User: What surface does this antibody Fv cover on its target, a LysM domain-containing protein from Listeria?

Target: MAEKAKKKEDEQVVAATEIKHIAKAGEKLSKIATDNNVTIGHLIALNELSTMVLEEGQVVYIQK

Starting Fv: VH: QVQLVQSGAEVKKPGSSVKVSCKASGGTFTDYTYHWVRQAPGQGLEWIGRIVPIYGITNYNQKFKGRATITADKSTSTAYMELSSLRSEDTAVYYCARRDIYSLTSFDYWGQGTLVTVSS VL: QIQLTQSPSSLSASVGDRVTITCSASSSVLNIYWYQQKPGKAPKAWIYYASNLASGVPSRFSGSGSGTDYTLTISSLQPEDFATYYCQQSRNGPSTFGGGTKVEIK

In silico complex, binder last:
């Protein structure tokens, strides 16, 4: 009980930090997913993407 | 031949729900995202939301969050949009449109539109 | 959510006139799409990625712009160009459309 409560408090104290990637020309969403150990589905959902093709300079959030 | 065929016009009372279908033919259903856009009489285009069938992911215009539900049935190549708690201002033509998930094209194909009339 | 403001909301011009429609975004966008819609019909893809004409679109149409400010230009207006034109962004978050510009032929 005390171990779980302390673990929960520690997670609440650690602020989430945005992690984003600026897409390069021709860069594949699949490569960004692999390089960051996330799924393509995670990136689609987080960034509300309607296509997997990225524009040069597009901001792709890994974590918000 | 690519075609998006929508269900027929509906007349609804305030407070009820409507579910519009969009059957896709031509091409592979999961290669596309499916978008719902409405147009009230004499007004502009308003994006409601979309589904990504290959991943089962939906996103909604915040205006419709809590009232709109977009689904897809891969086995019938059909997308659906349900709008609940209907009001008179929901009277509009409802379009489905698709976008190739593997390109940067626009919404390349649109359904014929479904008129939904909400009146007492 | 990115807001798109089109100007003008409507215009009336003669055959042969040069017509310019603007689309201004509330924050910088990487692409703008344009659609043509005629009464009673679904919108048609017209210009994609700010400046590329969709298949079958006459060369009198052009698109330009970057950042927050984009234009659609008709170099010599024809009777078949009577329509409403919408801009759209779809990069991040919900897709949004401009309010439309109705082009009427005198």
């Amino acid at each position: 009980m005390a171990e779980k409560a302390k673990k929960k408090e520690d997670e609440q104290v650690v602020a989430a930090t945005e992690i984003k990637h600026i897409a390069k020309a021709g860069e594949k969403l699949s490569k960004i997913a692999t390089d960051n150990n996330v799924t393509i589905g995670h990136l689609i959902a987080l960034n509300e993407l309607s296509t997997m093709v990225l524009e040069e300079g597009q901001v792709v959030y890994i974590q918000k | 031949q690519v075609q998006l065929v929508q269900s027929g016009a509906e007349v609804k009372k305030p407070g009820s729900s409507v579910k519009v279908s969009c059957k896709a033919s031509g091409g592979t259903f999961t290669d596309y995202t499916y978008h719902w856009v409405r147009q009230a009489p004499g007004q502009g285009l308003e994006w409601i939301g979309r589904i990504v069938p290959i991943y089962g992911i939906t996103n909604y215009n915040q205006k419709f969050k809590g009232r709109a539900t977009i689904t897809a049935d891969k086995s019938t190549s059909t997308a659906y949009m349900e709008l609940s708690s209907l009001r008179s201002e929901d009277t509009a033509v409802y379009y489905c449109a698709r976008r190739d998930i593997y390109s940067l094209t626009s919404f390349d194909y649109w359904g014929q539109g479904t008129l939904v009339t909400v009146s007492s | 959510q990115i807001q798109l403001t089109q100007s003008p909301s409507s215009l009336s011009a003669s055959v042969g006139d040069r017509v310019t429609i603007t689309c201004s975004a509330s924050s910088s966008v990487l692409n703008i799409y344009w659609y043509q819609q005629k009464p009673g019909k679904a919108p048609k893809a017209w210009i994609y990625y700010a400046s590329n004409l969709a298949s079958g679109v006459p060369s009198r149409f052009s698109g330009s712009g970057s950042g927050t400010d984009y234009t659609l230009t008709i170099s010599s207006l024809q009777p078949e160009d009577f329509a409403t034109y919408y801009c759209q962004q779809s990069r991040n978050g919900p897709s949004t459309f401009g309010g439309g510009t109705k082009v009427e032929i005198k």

Model: It covers a helix face (target I40, G41, I44 and A45) and the following stretch from E48 to Q58, mostly loop. The heavy chain (HC) lies over the helix and much of the loop, while the light chain (LC) meets target E55 and Q58. Numbering is sequential along each chain, with no antibody scheme. The structures are modeled, and every binding effect is a prediction drawn from them rather than a measurement.

User: What would you expect from HC R50L?

Model: Expect stronger binding, probably. The arginine in CDR-H2 hydrogen-bonds to the backbone of target E48 and L49, whereas leucine only grazes L49 and S50. Burying a long, charged side chain may cost more than those bonds repay. This mutant becomes the parent sequence.

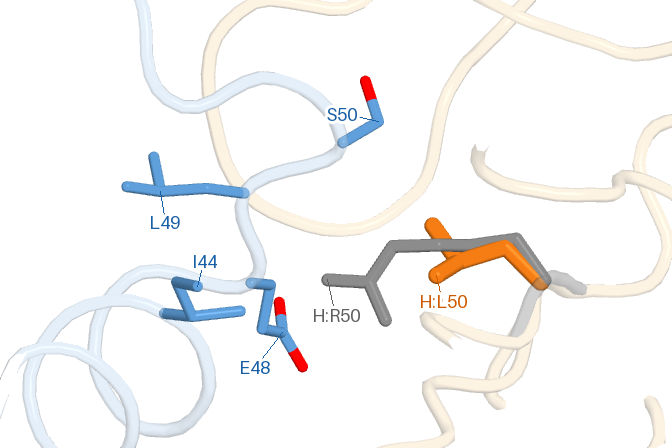
HC R50L, with the old side chain gray, the new one orange, and target I44, E48, L49 and S50 blue. Here and below, any dashes link polar atoms that lie close in one sampled model; the discussion ignores those that don't recur across predictions.

User: Do HC L50R, HC I101P and LC R91Y together bring stronger binding than the parent sequence?

Model: No, predicted binding weakens greatly, and the mutant cannot be placed reliably. HC I101 in CDR-H3 uses its backbone to hydrogen-bond with target T51 and M52. Proline, lacking an amide hydrogen, could disrupt that pairing, but the other mutations may share the blame.

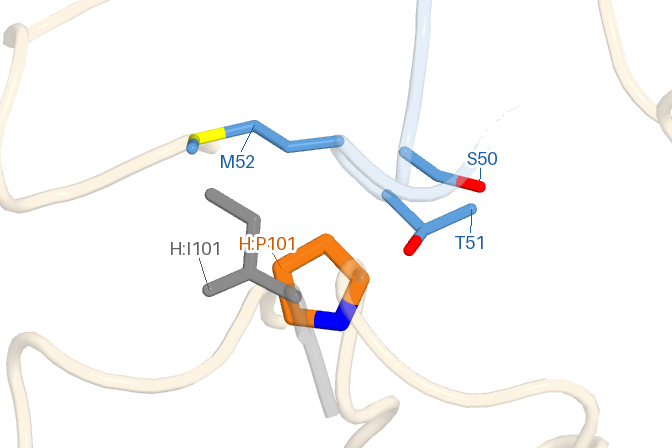
HC I101P, overlaid on the earlier pose, beside target S50, T51 and M52.

User: Is HC L104I likely to strengthen binding?

Model: No, it is predicted to be neutral, so leucine stays. Leucine rests against target V53 and E55, while isoleucine keeps only V53, suggesting that this particular E55 contact contributes little.

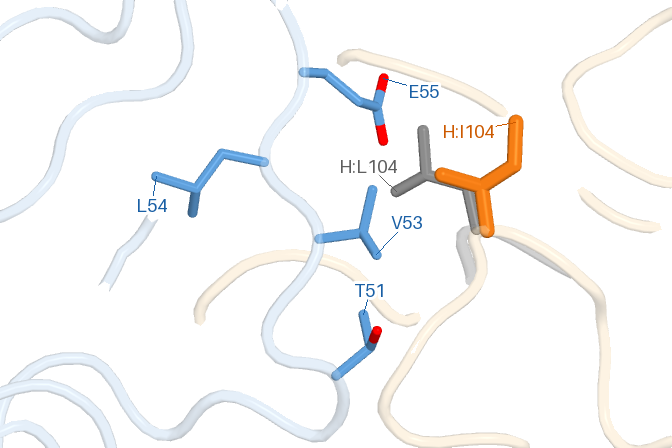
HC L104I near target V53 and E55.

User: I wonder whether HC R99H, HC Y102N and LC N92H make a weaker binder.

Model: Yes, a much weaker one in the predictions. HC 99 trades its hydrogen bond to target S50 for one to T51, and HC 102 leaves target M52 to bond with K28. LC 92 makes no lasting contact either way. HC T33 also loses target S50, so a disturbed hold on the loop may be responsible, though no single mutation is isolated.

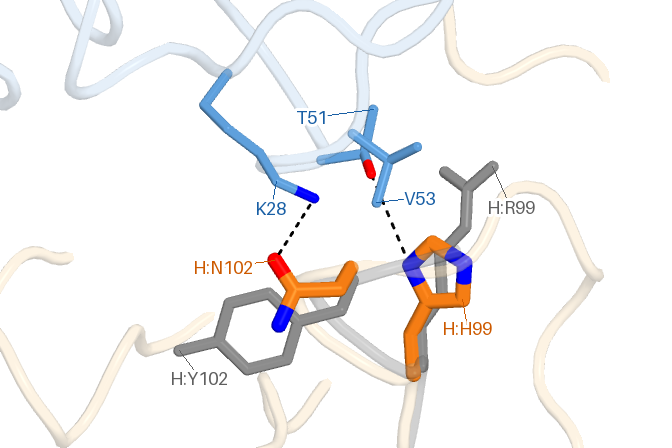
HC R99H and HC Y102N with target K28, T51 and V53, the old binder overlaid on the new pose.

User: Is the mutant with HC Y55F, HC L104A and LC G93Y a poorer binder than the parent sequence?

Model: Yes, it is predicted to be poorer. Phenylalanine preserves the contacts with the target helix, alanine scarcely reaches target V53 and loses E55, and the new LC tyrosine leans on target E48. Lost packing at HC 104 or added bulk at LC 93 could explain it.

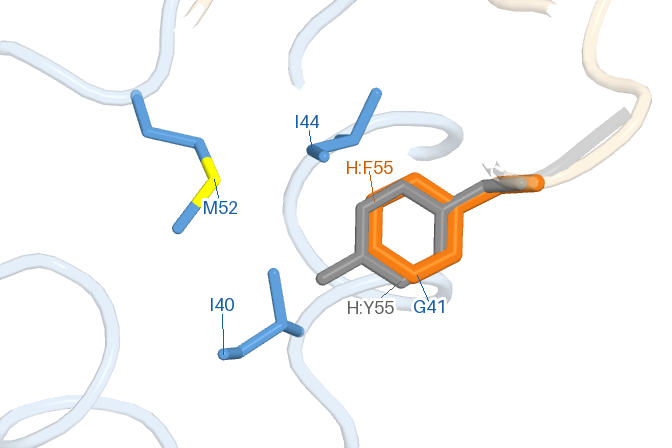
HC Y55F against target I40, G41, I44 and M52.

User: What should I expect from LC P94M?

Model: Expect much weaker binding. The proline in CDR-L3 sits against target E48, which methionine only brushes, and HC Y55 loses contact with target G41. Proline's rigid ring may hold a loop shape that helps seat the whole Fv.

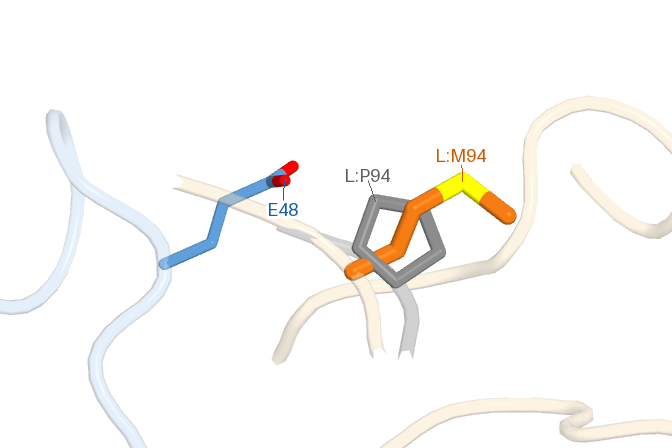
LC P94M beside target E48.

User: Does HC N59S bring about stronger binding?

Model: Yes, stronger binding is predicted, and the mutation joins the parent sequence. Both asparagine and serine lie against target E48 from CDR-H2, so the contacts do not explain the gain. The smaller side chain may simply fit more easily.

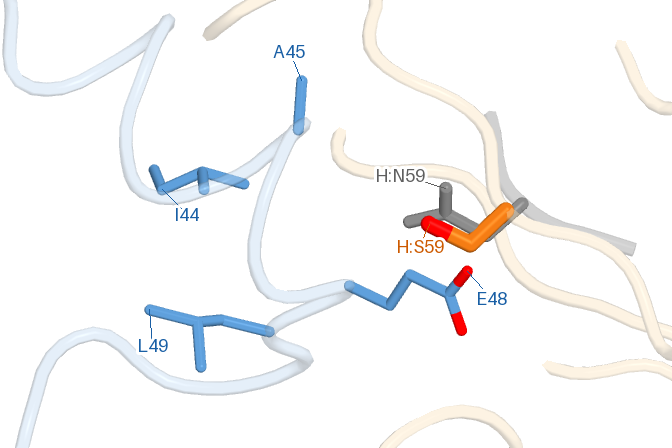
HC N59S with target I44, A45, E48 and L49.

User: Is LC R91H likely to strengthen binding?

Model: No, it is expected to weaken it sharply. The arginine in CDR-L3 hydrogen-bonds to the backbone of target G57 and lies along Q58. The histidine mutant has no dependable modeled placement, leaving its contacts unknown.

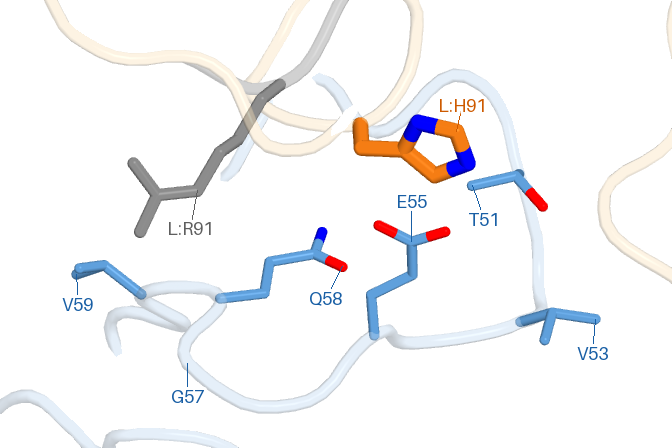
LC R91H near target E55, G57 and Q58.

User: Can you tell me if HC L104R, HC S106H and LC R91Y make this a weaker binder?

Model: Yes, far weaker, as modeled. Arginine at HC 104 keeps target V53 but loses E55, and HC 106 has no stable contact before or after. The LC tyrosine gives up the bond to target G57, although its backbone bonds to Q58. A charge beside the nonpolar valine or crowding by either ring might hurt, but the effects cannot be separated.

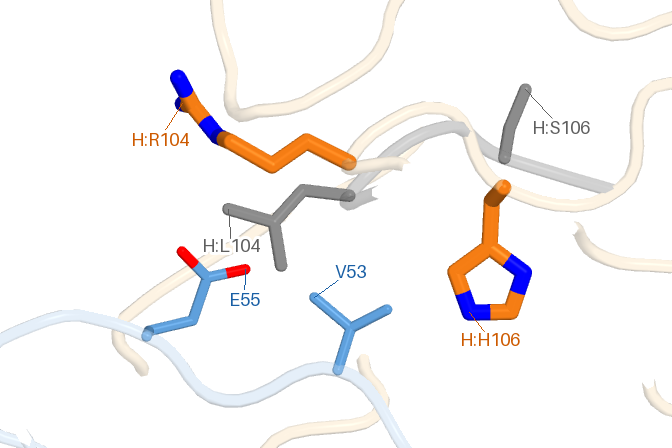
HC L104R and HC S106H with target V53 and E55, the old binder overlaid on the new pose.

User: Is the mutant combining HC R99K, LC G93R and LC P94Y a poorer binder?

Model: Yes, it is computed to be much poorer, with no trustworthy bound structure. It replaces both the arginine that bonds to target S50 and the proline against target E48. Losing that proline is a plausible cause, given LC P94M, but any of the three could contribute.

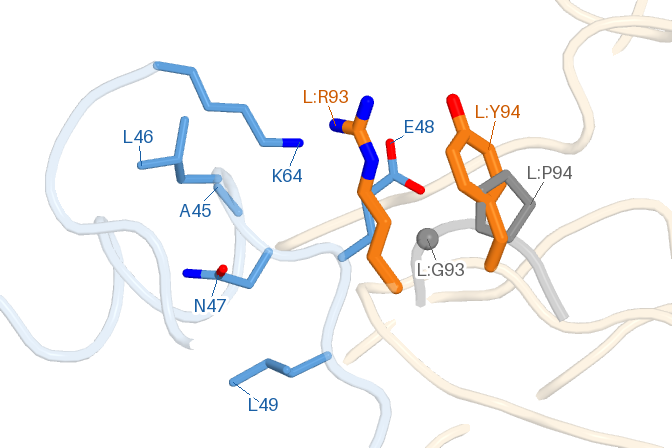
LC G93R and LC P94Y, overlaid on the earlier pose, near target N47, E48 and L49.

User: What would you expect if LC N31H were applied?

Model: Expect roughly unchanged binding. Histidine preserves this CDR-L1 position's hydrogen bond to target E55 and adds packing there, while LC R91 gains bonds to target Q58 and the V53 backbone. The extra contacts bring no clear benefit, so asparagine stays.

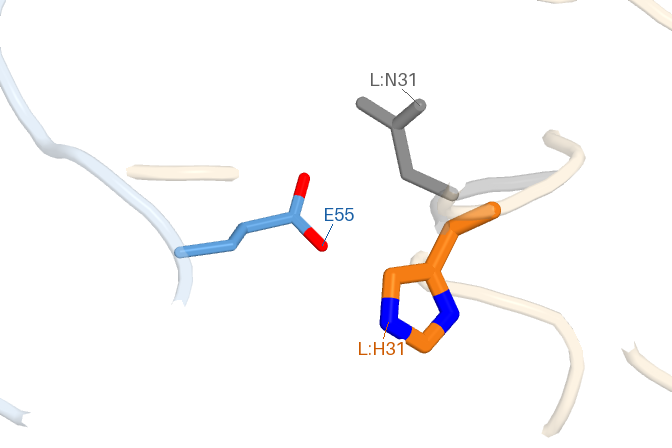
LC N31H beside target E55.

User: Does HC Y55F alone give stronger binding than the parent sequence?

Model: No, predicted binding is about the same, and tyrosine stays. Either ring covers target I40, G41 and I44, so the hydroxyl seems dispensable. This points toward HC L104A or LC G93Y as the liability in the earlier combination.

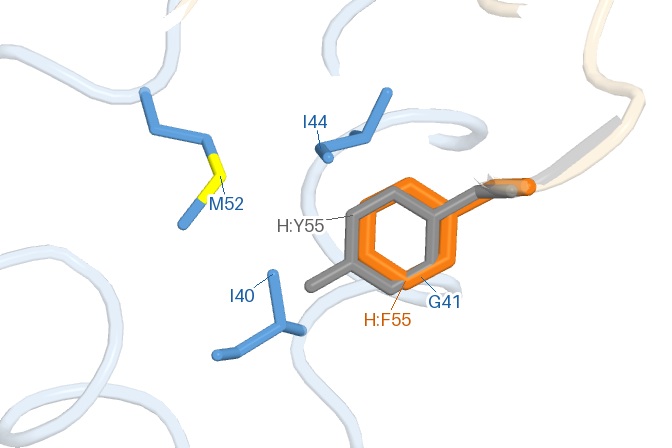
HC Y55F with target I40, G41, I44 and M52.

User: Is LC R91N likely to strengthen binding?

Model: No, the prediction is neutral, and arginine is retained. Asparagine loses the bond to target G57 and only skims E55 and Q58. Losing arginine's contacts therefore seems insufficient to explain the histidine result; a ring may fit badly here.

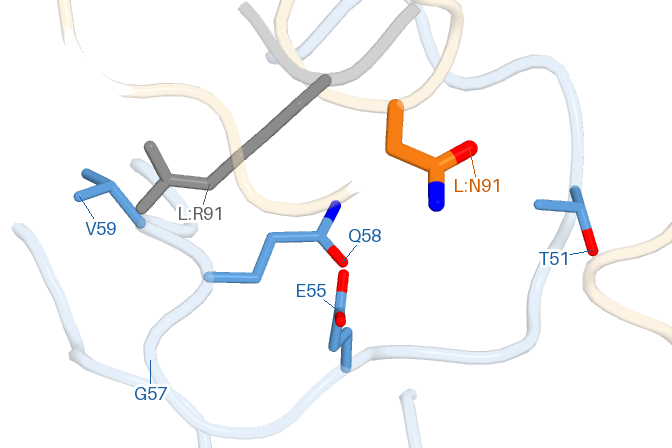
LC R91N near target E55, G57 and Q58.

User: I wonder if HC S103W weakens the binder.

Model: Yes, predicted binding drops steeply. The serine's backbone hydrogen-bonds to target T51, whereas tryptophan loses that bond and makes only glancing contact with T51 and V53. HC D100 picks up a backbone bond to target T51 and HC Y102 meets target M52, suggesting that the bulky ring rearranges CDR-H3 unfavorably.

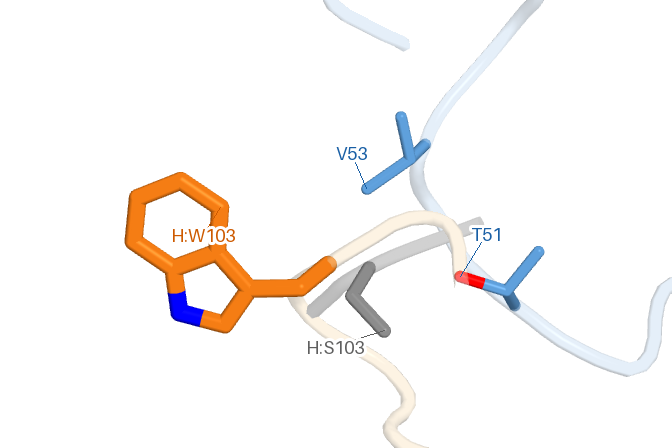
HC S103W beside target T51 and V53.

User: Is the LC G93H mutant a poorer binder than the parent sequence?

Model: Yes, poorer by prediction. Glycine hardly reaches target E48, while histidine presses against it and bonds to its backbone. These added contacts do not explain the loss, though accommodating a ring might strain CDR-L3.

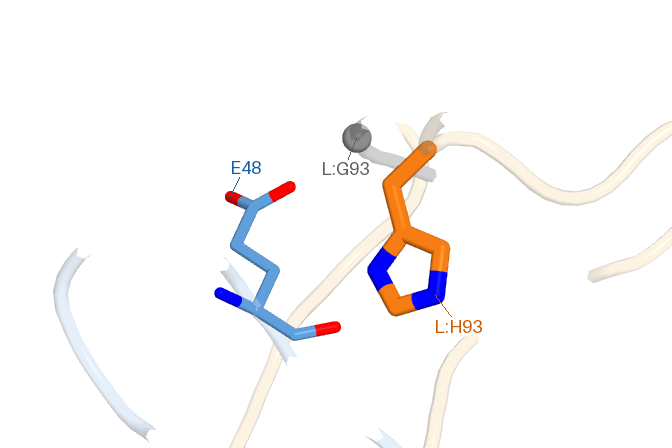
LC G93H beside target E48.

User: What would you expect from HC I101Q?

Model: Expect far weaker binding, with no reliable pose to inspect. Isoleucine nestles against target T51 and M52 while its backbone bonds to both. Polar glutamine probably suits the methionine less well, which could also unsettle the backbone pairing.

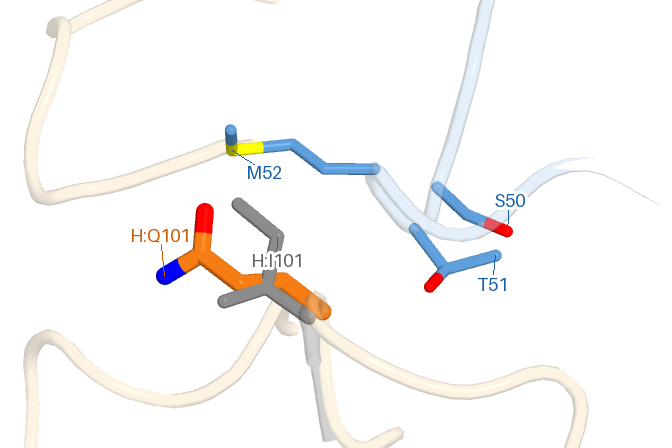
HC I101Q, overlaid on the earlier pose, with target S50, T51 and M52.

User: Do HC I101L, LC L30G and LC G93N bring about stronger binding?

Model: Yes, modeled binding strengthens, and all three enter the parent sequence. Leucine keeps the packing and backbone bonds with target T51 and M52, and HC Y102 gains contact with that methionine. Glycine at LC 30 gives up most contact with target E55 and Q58. Asparagine at LC 93 rests on target E48 and bonds to its backbone, like histidine but with less bulk. This mutant alone cannot apportion the credit.

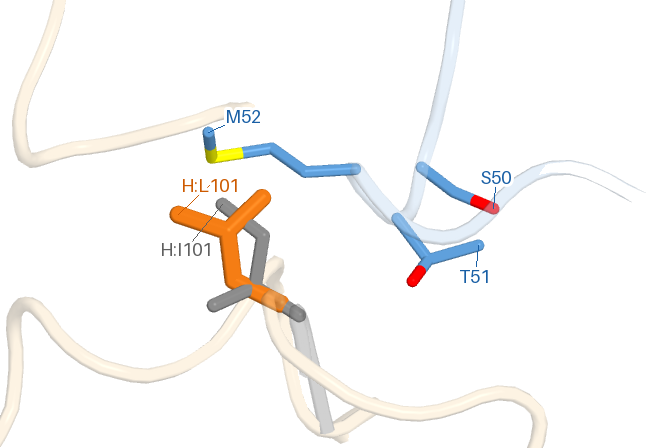
HC I101L against target S50, T51 and M52.

User: Is reverting with HC L101I likely to strengthen binding?

Model: No, it is predicted to weaken it greatly, so leucine stays. Isoleucine still touches target M52 but loses the backbone bonds to T51 and M52. The pose shifts, separating HC T33 from target S50 and HC Y55 from target G41. Since isoleucine supports those bonds in earlier parent sequences, the need for leucine appears to depend on the accompanying LC mutations.

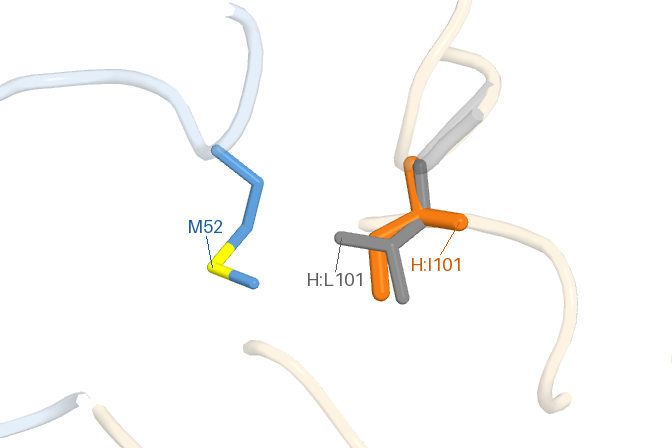
HC L101I beside target M52, the old binder overlaid on the new pose.

User: Which design is best overall?

Model: The one carrying HC R50L, HC N59S, HC I101L, LC L30G and LC G93N. It is predicted to bind far better than the starting Fv, with a confidently modeled interface.

Final Fv: VH: QVQLVQSGAEVKKPGSSVKVSCKASGGTFTDYTYHWVRQAPGQGLEWIGLIVPIYGITSYNQKFKGRATITADKSTSTAYMELSSLRSEDTAVYYCARRDLYSLTSFDYWGQGTLVTVSS VL: QIQLTQSPSSLSASVGDRVTITCSASSSVGNIYWYQQKPGKAPKAWIYYASNLASGVPSRFSGSGSGTDYTLTISSLQPEDFATYYCQQSRNNPSTFGGGTKVEIK

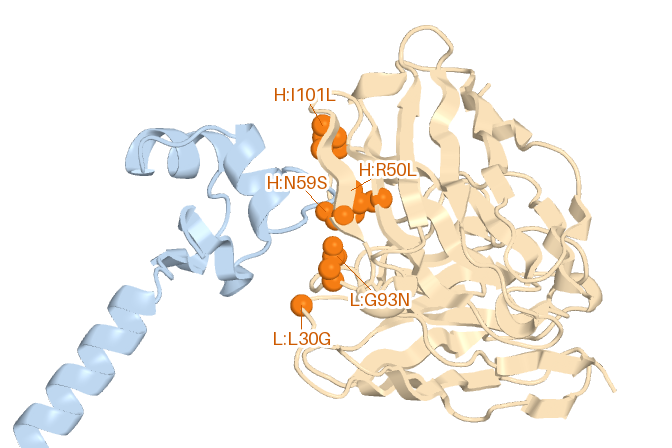
The whole final complex, with the target pale blue, the binder pale orange, and side chains that differ from the start as orange spheres.

User: What does this target want from a binder?

Model: The predictions favor a close hold on target S50, T51 and M52. HC T33 and HC R99 hydrogen-bond to the serine, the backbones of HC L101 and HC S103 bond to the threonine, and HC L101 and HC Y102 cover the methionine. HC 101 appears to need an aliphatic side chain, specifically leucine with the final LC.

On the target helix, they favor an aromatic ring at HC 55, tyrosine or phenylalanine, alongside HC I57. Target V53 accepts leucine or isoleucine at HC 104, and target E55 meets LC Y49 and forms a salt bridge with LC R91. Around target E48 to S50, the preferred set is leucine at HC 50, serine at HC 59, proline at LC 94 and, within its combination, asparagine at LC 93.

The predictions argue against glutamine at HC 101, tryptophan at HC 103, rings at LC 91 or LC 93, and replacing LC P94. Proline at HC 101 and replacements for HC R99 look risky too, though they appear only in combinations. Overall, they favor side chains that fit and preserve the backbone bonds to the target loop over those that merely add contacts.